The target was a probable nicotinate-nucleotide adenylyltransferase from Clostridia.

Target sequence: MKIGIFGGTFNPPHNGHLRLIETFADKLELDKVLVIPDKRPVHKICEDLALDSDRAELCRRTFTGKNYEVSTMEIDRDTDSYMIFTVNEILSKYKDAQLFLIIGSDMFLSFHKWYKYREIMKKCTLCVMSREDEDTVKALRSYAFSTLHIYMPSNEANGIIISPSSPLEISSTEIRQKISAGEDVSDVLTKEAYEFIKERGMYGYAKK

Starting nanobody, numbered sequentially along the chain: EVQLVESGGGLVQAGGSLRLSCVASGITIIYNTLAWYRQPPGNERDWVATITRDGSAYADSVKGRFTVSRDNAKNTLYLQMNSLEPEDTATYYCWDLRRNIWGQGTLVTVSS

Co-folded model of the target and the binder:
């Protein structure tokens, strides 16, 4: 059983996130993709961060594909959450699963800072969404060699898959800024997620 | 509009030091993944270093000699280059990962 793992803040989730998991789900013929919103930091004021329950609901309204499942396992965790804890919990539920950790280029370029990142690599194939340009792919492969000590003679080697693809030009930060400014964002969100944002007045949305 | 402007290049003797600057406008540097690349004369651009919100990483050829950092108040990325070698001679570029935007570059020449 092939399971994709897609974690993130999702504040909000958007069509860029959806395209990322669709690309790898199709390429790898994934049986399931677990979409896992992260937990709000304890004892920190996060003025732009929506409630955990609202981010989970936005994920359910964004990631509607038959084999996509939104999991609150990180949100429900009593302690600080690290990806290795999530990976181990998934393996306890799906003992024979082949795991594919889906991440963006910017997350990959600091993967060595992740708690127990070497253990994560023993348990998961890293699936990295990349821009198509040669300079981006070179940075990712050079980083893998110089920092992770993994030689990549191609874009798919030694537990890492780099998928060059069309760029996704919108971020959650830009979406939040547009919403607070009264700009329409229906082109980068699902209808159901945008309706929820409007109903809840999220990110400074002003009902008219 | 996003702009990246490099400065601080020049001529330096082997074993010397330089600090390069990249002033960003149109983006907030702390929230973005930025990198230094260099293009030696007659060669392709090579990755030098990357800085993300969570940390930095370096090409093997510069580890222990070069340090990437940023000053959030000045919205500026730095590359501190120590123990320079003639092989470090190149035009150095600042680059924004997300937008694939380059500065115009600054020339560093390391003489024997």
């Amino acid at each position: 059983m092939k399971i994709g793992i897609f974690g993130g803040t999702f504040n909000p989730p958007h069509n860029g996130h959806l395209r990322l998991i669709e690309t790898f789900a199709d390429k790898l013929e994934l049986d399931k993709v677990l979409v896992i919103p992260d937990k709000r930091p304890v004892h920190k004021i996060c003025e732009d961060l929506a409630l955990d329950s609202d981010r989970a609901e936005l994920c359910r309204r964004t990631f509607t594909g038959k084999n996509y499942e939104v999991s609150t396992m990180e949100i429900d965790r009593d302690t600080d959450s690290y990806m290795i804890f999530t990976v181990n919990e998934i393996l306890s539920k799906y003992k024979d699963a082949q795991l594919f950790l889906i991440i963006g280029s910017d997350m990959f370029l600091s993967f060595h800072k992740w708690y127990k990142y070497r253990e994560i690599m023993k348990k998961c194939t890293l699936c990295v969404m990349s821009r198509e340009d040669e300079d981006t792919v070179k940075a990712l492969r050079s980083y893998a060699f110089s920092t992770l000590h993994i030689y990549m003679p191609s874009n798919e080697a030694n537990g890492i898959i780099i998928s060059p693809s069309s760029p996704l030009e919108i971020s959650s930060t830009e979406i939040r800024q547009k919403i607070s400014a009264g700009e329409d964002v229906s082109d980068v969100l699902t209808k159901e997620a945008y309706e929820f944002i409007k109903e809840r007045g999220m990110y400074g949305y002003a009902k008219k | 509009e996003v702009q990246l402007v490099e400065s601080g290049g020049g001529l330096v003797q082997a074993g010397g030091s330089l600090r390069l600057s990249c002033v960003a406008s149109g983006i907030t540097i702390i929230y973005n993944t930025l990198a230094w690349y260099r293009q030696p004369p007659g060669n392709e651009r090579d990755w030098v270093a990357t800085i993300t919100r969570d940390g930095s990483a370096y090409a093997d050829s510069v580890k222990g000699r070069f340090t990437v950092s940023r000053d959030n108040a000045k919205n500026t990325l730095y590359l501190q280059m120590n123990s320079l070698e003639p092989e470090d001679t190149a035009t150095y570029y600042c680059w924004d990962l997300r937008r694939n935007i380059w500065g115009q570059g600054t020339l560093v020449t390391v003489s024997s």

All structures and binding changes described here were predicted by a computational model, and none was measured.

The first round swapped in T to V at position 52 and N to W at position 100, and the nanobody ended up a far weaker predicted binder. In CDR2, T52 had rested against target L109 and S110 and hydrogen-bonded to the serine, while N100 in CDR3 had touched target R131. The variant could not be placed reliably. Valine lacks threonine's hydroxyl and tryptophan adds considerable bulk, so either could have been responsible. The starting design remained the running best.

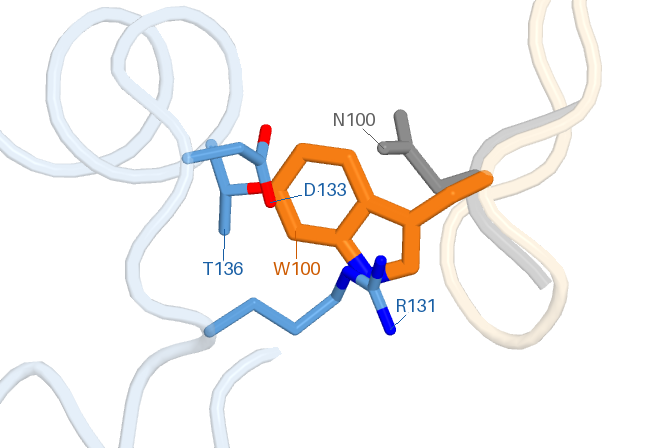
N to W at position 100, overlaid on the earlier pose, with the old side chain gray, the new one orange and target R131, D133 and T136 blue. In every panel, a dashed line is a polar contact in that particular model; some don't hold up in repeat predictions, and the text doesn't count them.

G to A at position 55 probably improved binding, according to the model. This CDR2 glycine had made no lasting contact, whereas alanine settled against target S110 and K113. A single methyl group seems to have filled a little space beside these helical residues, and it may also have steadied the loop. The substitution was carried forward.

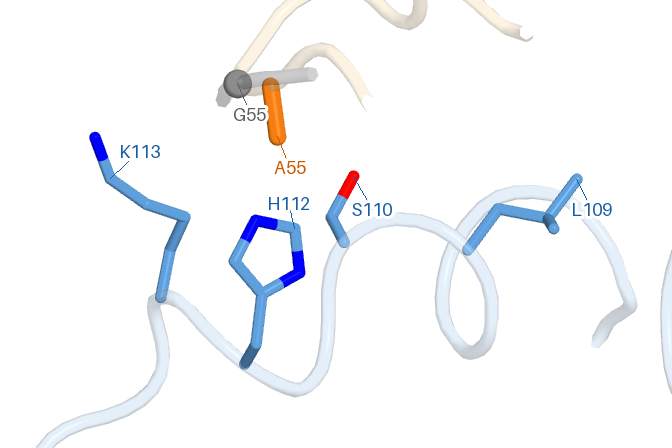
G to A at position 55, beside target L109, S110, H112 and K113.

When W to R at position 95 was introduced, predicted binding improved greatly. The CDR3 tryptophan had simply leaned on target T136. Arginine hydrogen-bonded to that threonine and formed a salt bridge with target D133, which apparently outweighed the nearby positive charge of target R131. Binder L97 also changed partners, leaving target S105, D106 and R131 for T136. R95 joined A55 in the running best.

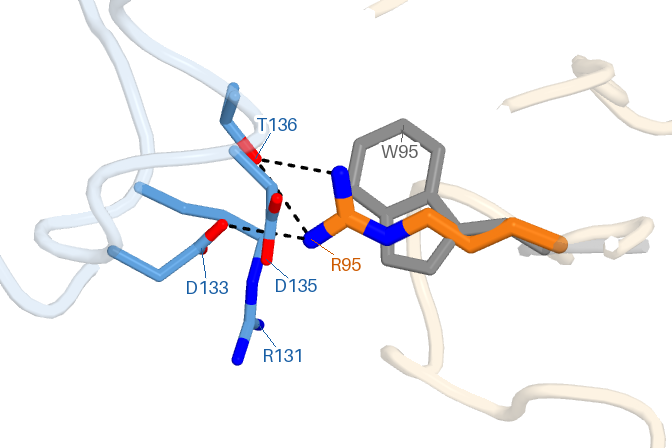
W to R at position 95, among target R131, D133, D135 and T136.

R to K at position 98: a far worse binder, by prediction. The CDR3 arginine had formed a salt bridge with target E174, and with lysine no dependable complex emerged. Since both are positive, arginine's longer reach or broader hydrogen-bonding group may have mattered beyond its charge. R98 was kept.

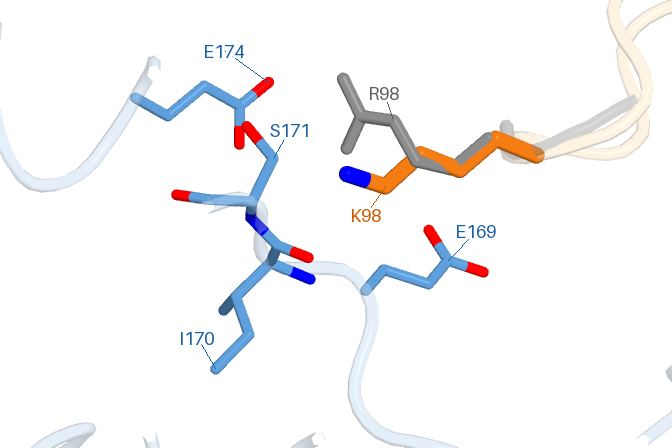
R to K at position 98, overlaid on the earlier pose near target E169 and E174.

The next round tried T to I at position 33, and modelled binding dropped sharply. This CDR1 threonine had only grazed target D106 and L109, yet the variant's position on the target became uncertain. Such faint contacts did not explain the loss, and T33 stayed.

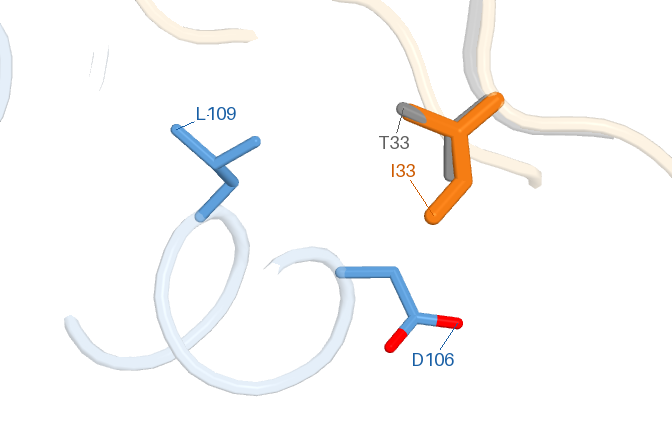
T to I at position 33, overlaid on the earlier pose near target D106 and L109.

With A to F swapped in at position 59, the design ended up a weaker predicted binder. The CDR2 alanine had sat at the edge of contact with target S142 and S146, and phenylalanine pressed against S142. The contacts gave no clear reason for the decline, though they showed that closer packing need not help. A59 was retained.

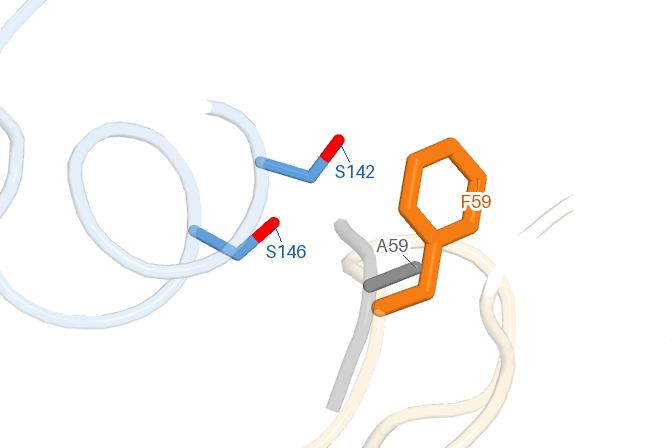
A to F at position 59, beside target S142 and S146.

T to Y at position 33 probably impaired binding severely, the model indicated. Threonine's light touch on target D106 and L109 gave way to a complex too uncertain to interpret. Tyrosine has a hydroxyl and isoleucine does not, but both are larger than threonine, suggesting limited room here. The running best was unchanged.

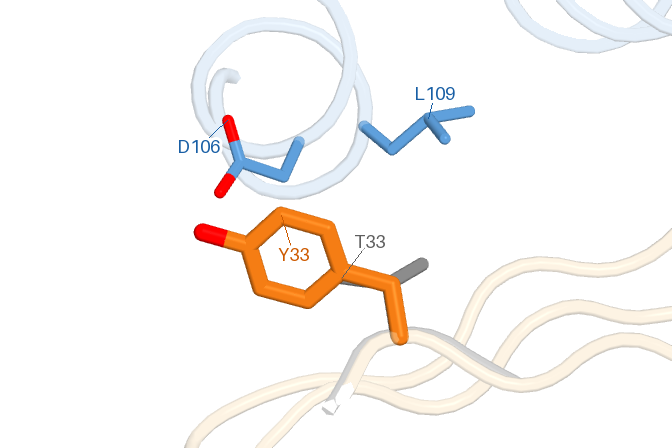
T to Y at position 33, overlaid on the earlier pose near target D106 and L109.

When T to Y at position 33 and R to T at position 95 were introduced together, predicted binding weakened greatly. No trustworthy pose was found. Threonine was probably too short to reproduce R95's bonds to target D133 and T136, and it lacked the charge. Y33 had already been very damaging alone, however, so the effect of T95 could not be separated. Neither was kept.

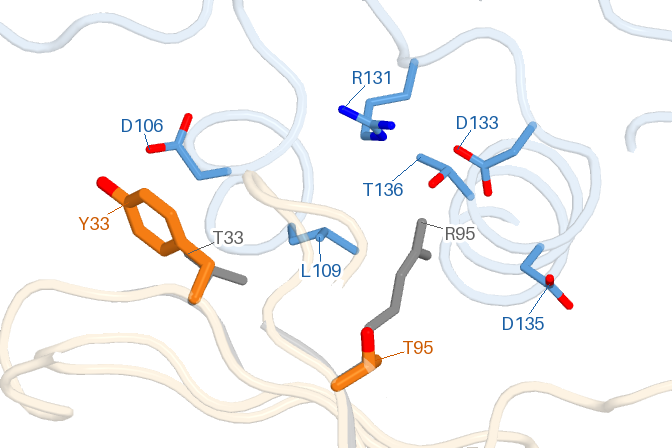
T to Y at position 33 and R to T at position 95, overlaid on the earlier pose near target D106, L109, D133 and T136.

A to M at position 57 with R to F at position 99: a far worse binder in the model. A57 in CDR2 had nestled against target Y143, and R99 in CDR3 had formed a salt bridge with target E174. The variant had no convincing placement. Methionine may have crowded the tyrosine, and phenylalanine could not pair with the glutamate, but neither was tested alone. Both were discarded.

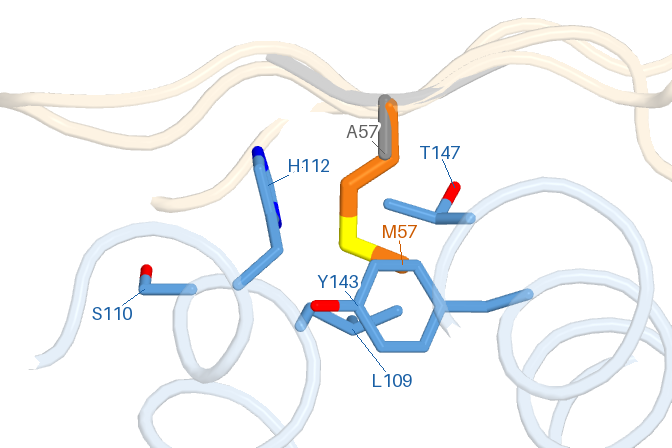
A to M at position 57, overlaid on the earlier pose near target L109, H112 and Y143.

Another round tried D to N at position 54, and computed binding fell steeply. The CDR2 aspartate had only brushed target S110 and K113, and the asparagine variant could not be positioned with confidence. The substitution preserved size while removing a charge, but the contacts left so large a loss unexplained. It was set aside.

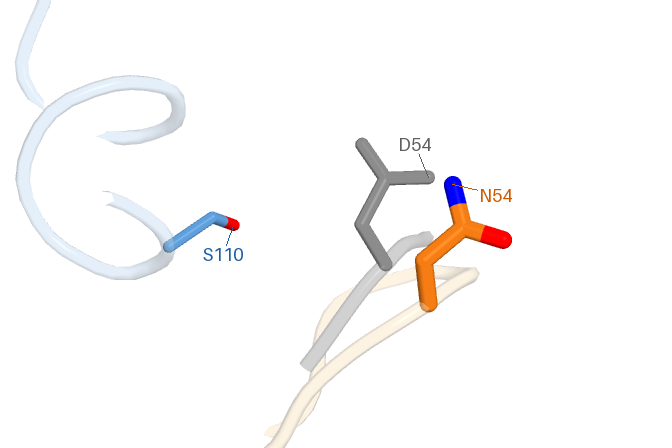
D to N at position 54, overlaid on the earlier pose near target S110.

Swapping in S to P at position 56 and N to S at position 100 left a much weaker predicted binder. S56 had lightly touched target H112 and N100 had lain against target R131, while neither replacement held a steady contact. The whole nanobody shifted, losing hydrogen bonds from its R45 backbone to target K138 and from its T52 to target S110, along with A55's contact with target K113. Proline may have distorted CDR2, or the shorter serine may have loosened CDR3. The running best stood.

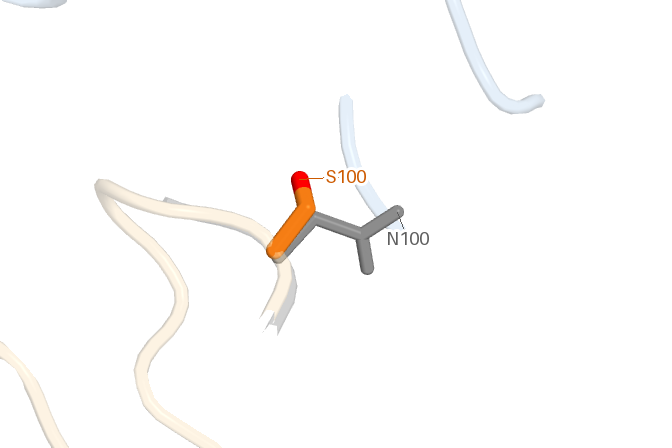
N to S at position 100, with the earlier binder overlaid on the new pose.

T to A at position 52 probably impaired binding greatly, judging by the prediction. Threonine had hydrogen-bonded to target S110, and the alanine variant yielded no reliable pose. Alanine could hardly have caused crowding, so the missing hydroxyl, also absent from the earlier valine, was a plausible cause. T52 stayed.

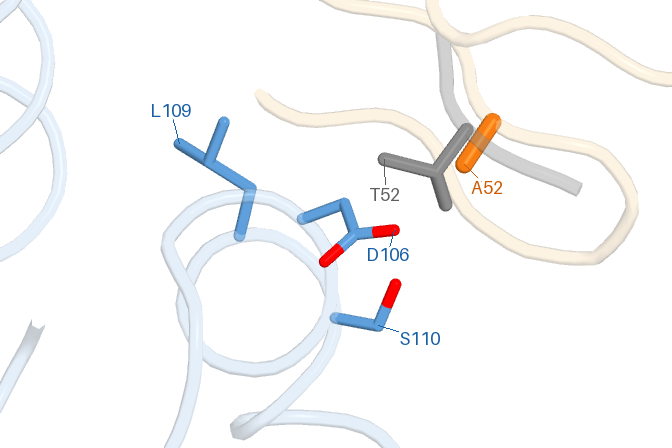
T to A at position 52, overlaid on the earlier pose near target D106, L109 and S110.

Once R to Y at position 95 was introduced, modelled binding became far weaker. Tyrosine preserved the hydrogen bond to target T136 and removed the like charge beside target R131, but it gave up the salt bridge with target D133. Binder R98 also lost its bridge to target E174. Together with the original tryptophan, this suggested that a positive charge suited the site better than an aromatic ring. R95 was retained.

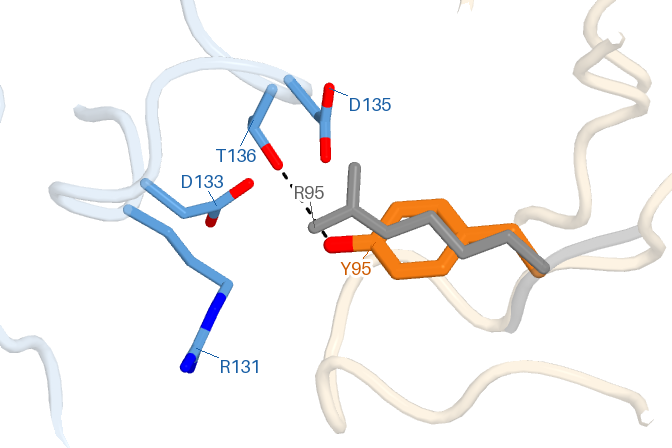
R to Y at position 95, among target R131, D133, D135 and T136.

T to H at position 52: a much worse predicted binder. The complex was too uncertain to show whether anything replaced threonine's bond to target S110. Histidine can form hydrogen bonds, but its ring is bulkier and puts the polar atoms elsewhere, so the site seemed to need a compact hydroxyl-bearing residue. The substitution was dropped.

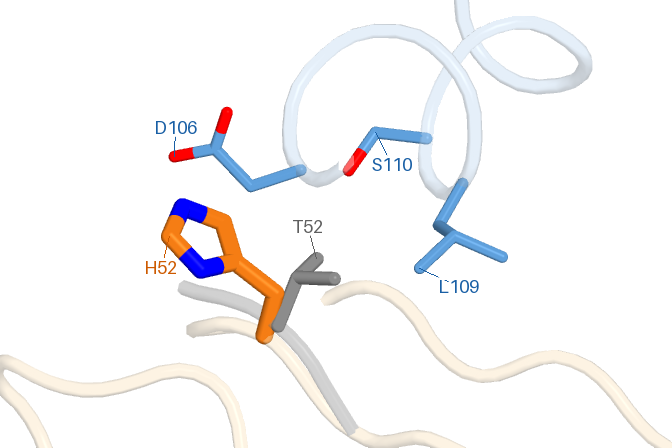
T to H at position 52, overlaid on the earlier pose near target D106, L109 and S110.

N to E at position 100 was tried, and binding declined, per the model. Glutamate kept asparagine's packing against target R131 and added a salt bridge to it, but also came up against the negative target D133. Meanwhile, binder L97 lost touch with target T136. Repulsion and lost packing may have cost more than the bridge gained, a hazard where opposite target charges sit close together. N100 stayed.

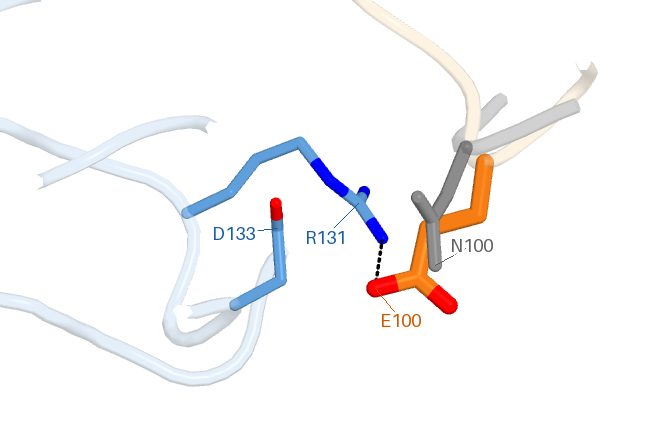
N to E at position 100, beside target R131 and D133.

With D to W at position 54 and L to F at position 97 swapped in, the design ended up a stronger predicted binder. Where aspartate had skimmed target S110 and K113, tryptophan lay against target M107 and S110. In CDR3, phenylalanine kept leucine's contact with target T136 and also reached target L109 and A139. Both rings plausibly buried more nonpolar surface, something asparagine at position 54 could not offer, although neither could be credited alone. Both entered the running best.

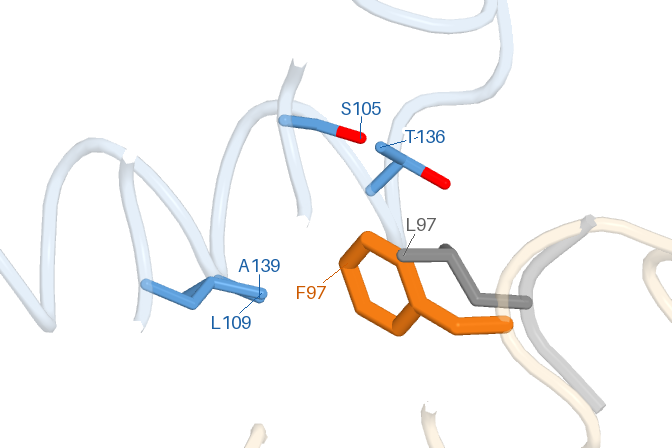
L to F at position 97, among target S105, L109, T136 and A139.

A to T at position 59 probably made no real difference to predicted binding. Like alanine, threonine made only marginal contact with target S146. Elsewhere, binder W54 gained a contact with target D106 while binder D60 lost one with target F145, perhaps an even trade. The running best kept A59.

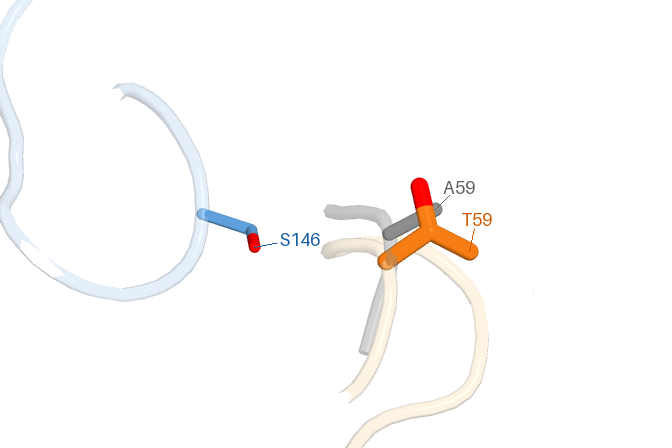
A to T at position 59, beside target S146.

When T to I at position 52 and R to Y at position 98 were introduced, computed binding weakened drastically. T52 had hydrogen-bonded to target S110, while R98 had formed salt bridges with target E169 and E174 and a backbone hydrogen bond to target R131. No credible pose remained. Losing the hydroxyl, the charge or both could have been the cause, and neither substitution was kept.

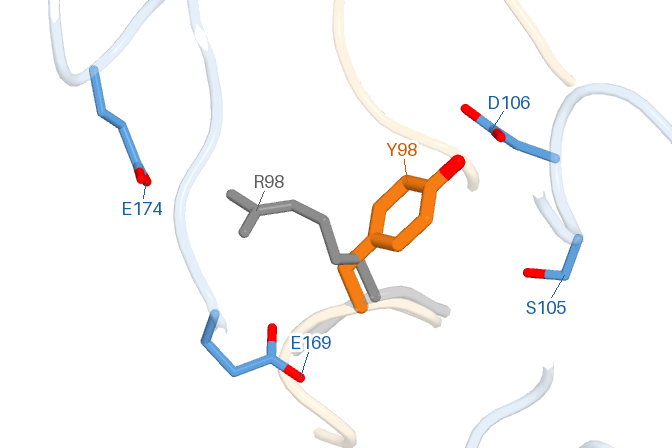
R to Y at position 98, overlaid on the earlier pose near target S105, D106, E169 and E174.

The best design overall combined D to W at position 54, G to A at position 55, W to R at position 95 and L to F at position 97. It had a confidently modelled interface and was predicted to bind far better than the starting nanobody.

Final sequence: EVQLVESGGGLVQAGGSLRLSCVASGITIIYNTLAWYRQPPGNERDWVATITRWASAYADSVKGRFTVSRDNAKNTLYLQMNSLEPEDTATYYCRDFRRNIWGQGTLVTVSS

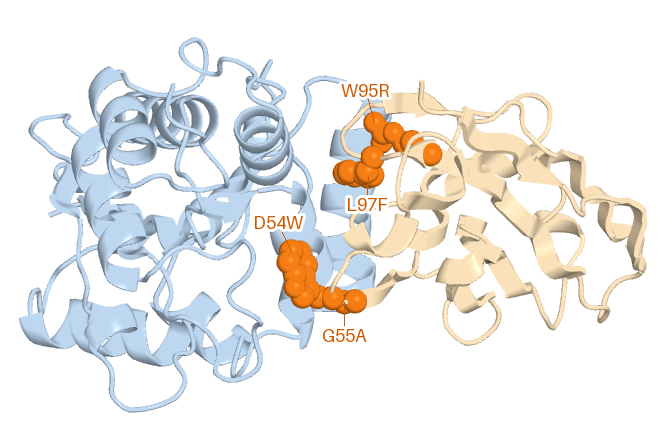
The final complex, with the target pale blue, the binder pale orange and the substituted side chains as orange spheres.

Against this target, the predictions favored CDR3 arginines facing acidic residues: R95 at target D133, R98 at target E169 and E174, and R99 also at E174. In CDR2, they favored the hydroxyl of T52 at target S110 and a small alanine at position 55 against target S110 and K113. The aromatic W54 and F97, tested only as a pair, added packing around target M107, L109 and A139. The framework, never varied, supplied further contacts, with the acidic E44 and D46 at target K138, Y37 and W102 on target D135, and W47 against target A139, S142 and Y143.

The predictions argued against replacing binder T52, R95 or R98, even with lysine in the last case. They also disfavored larger residues at position 33, phenylalanine at 59, asparagine at 54, and a glutamate at 100, whose pairing with target R131 brought it close to the like charge of target D133.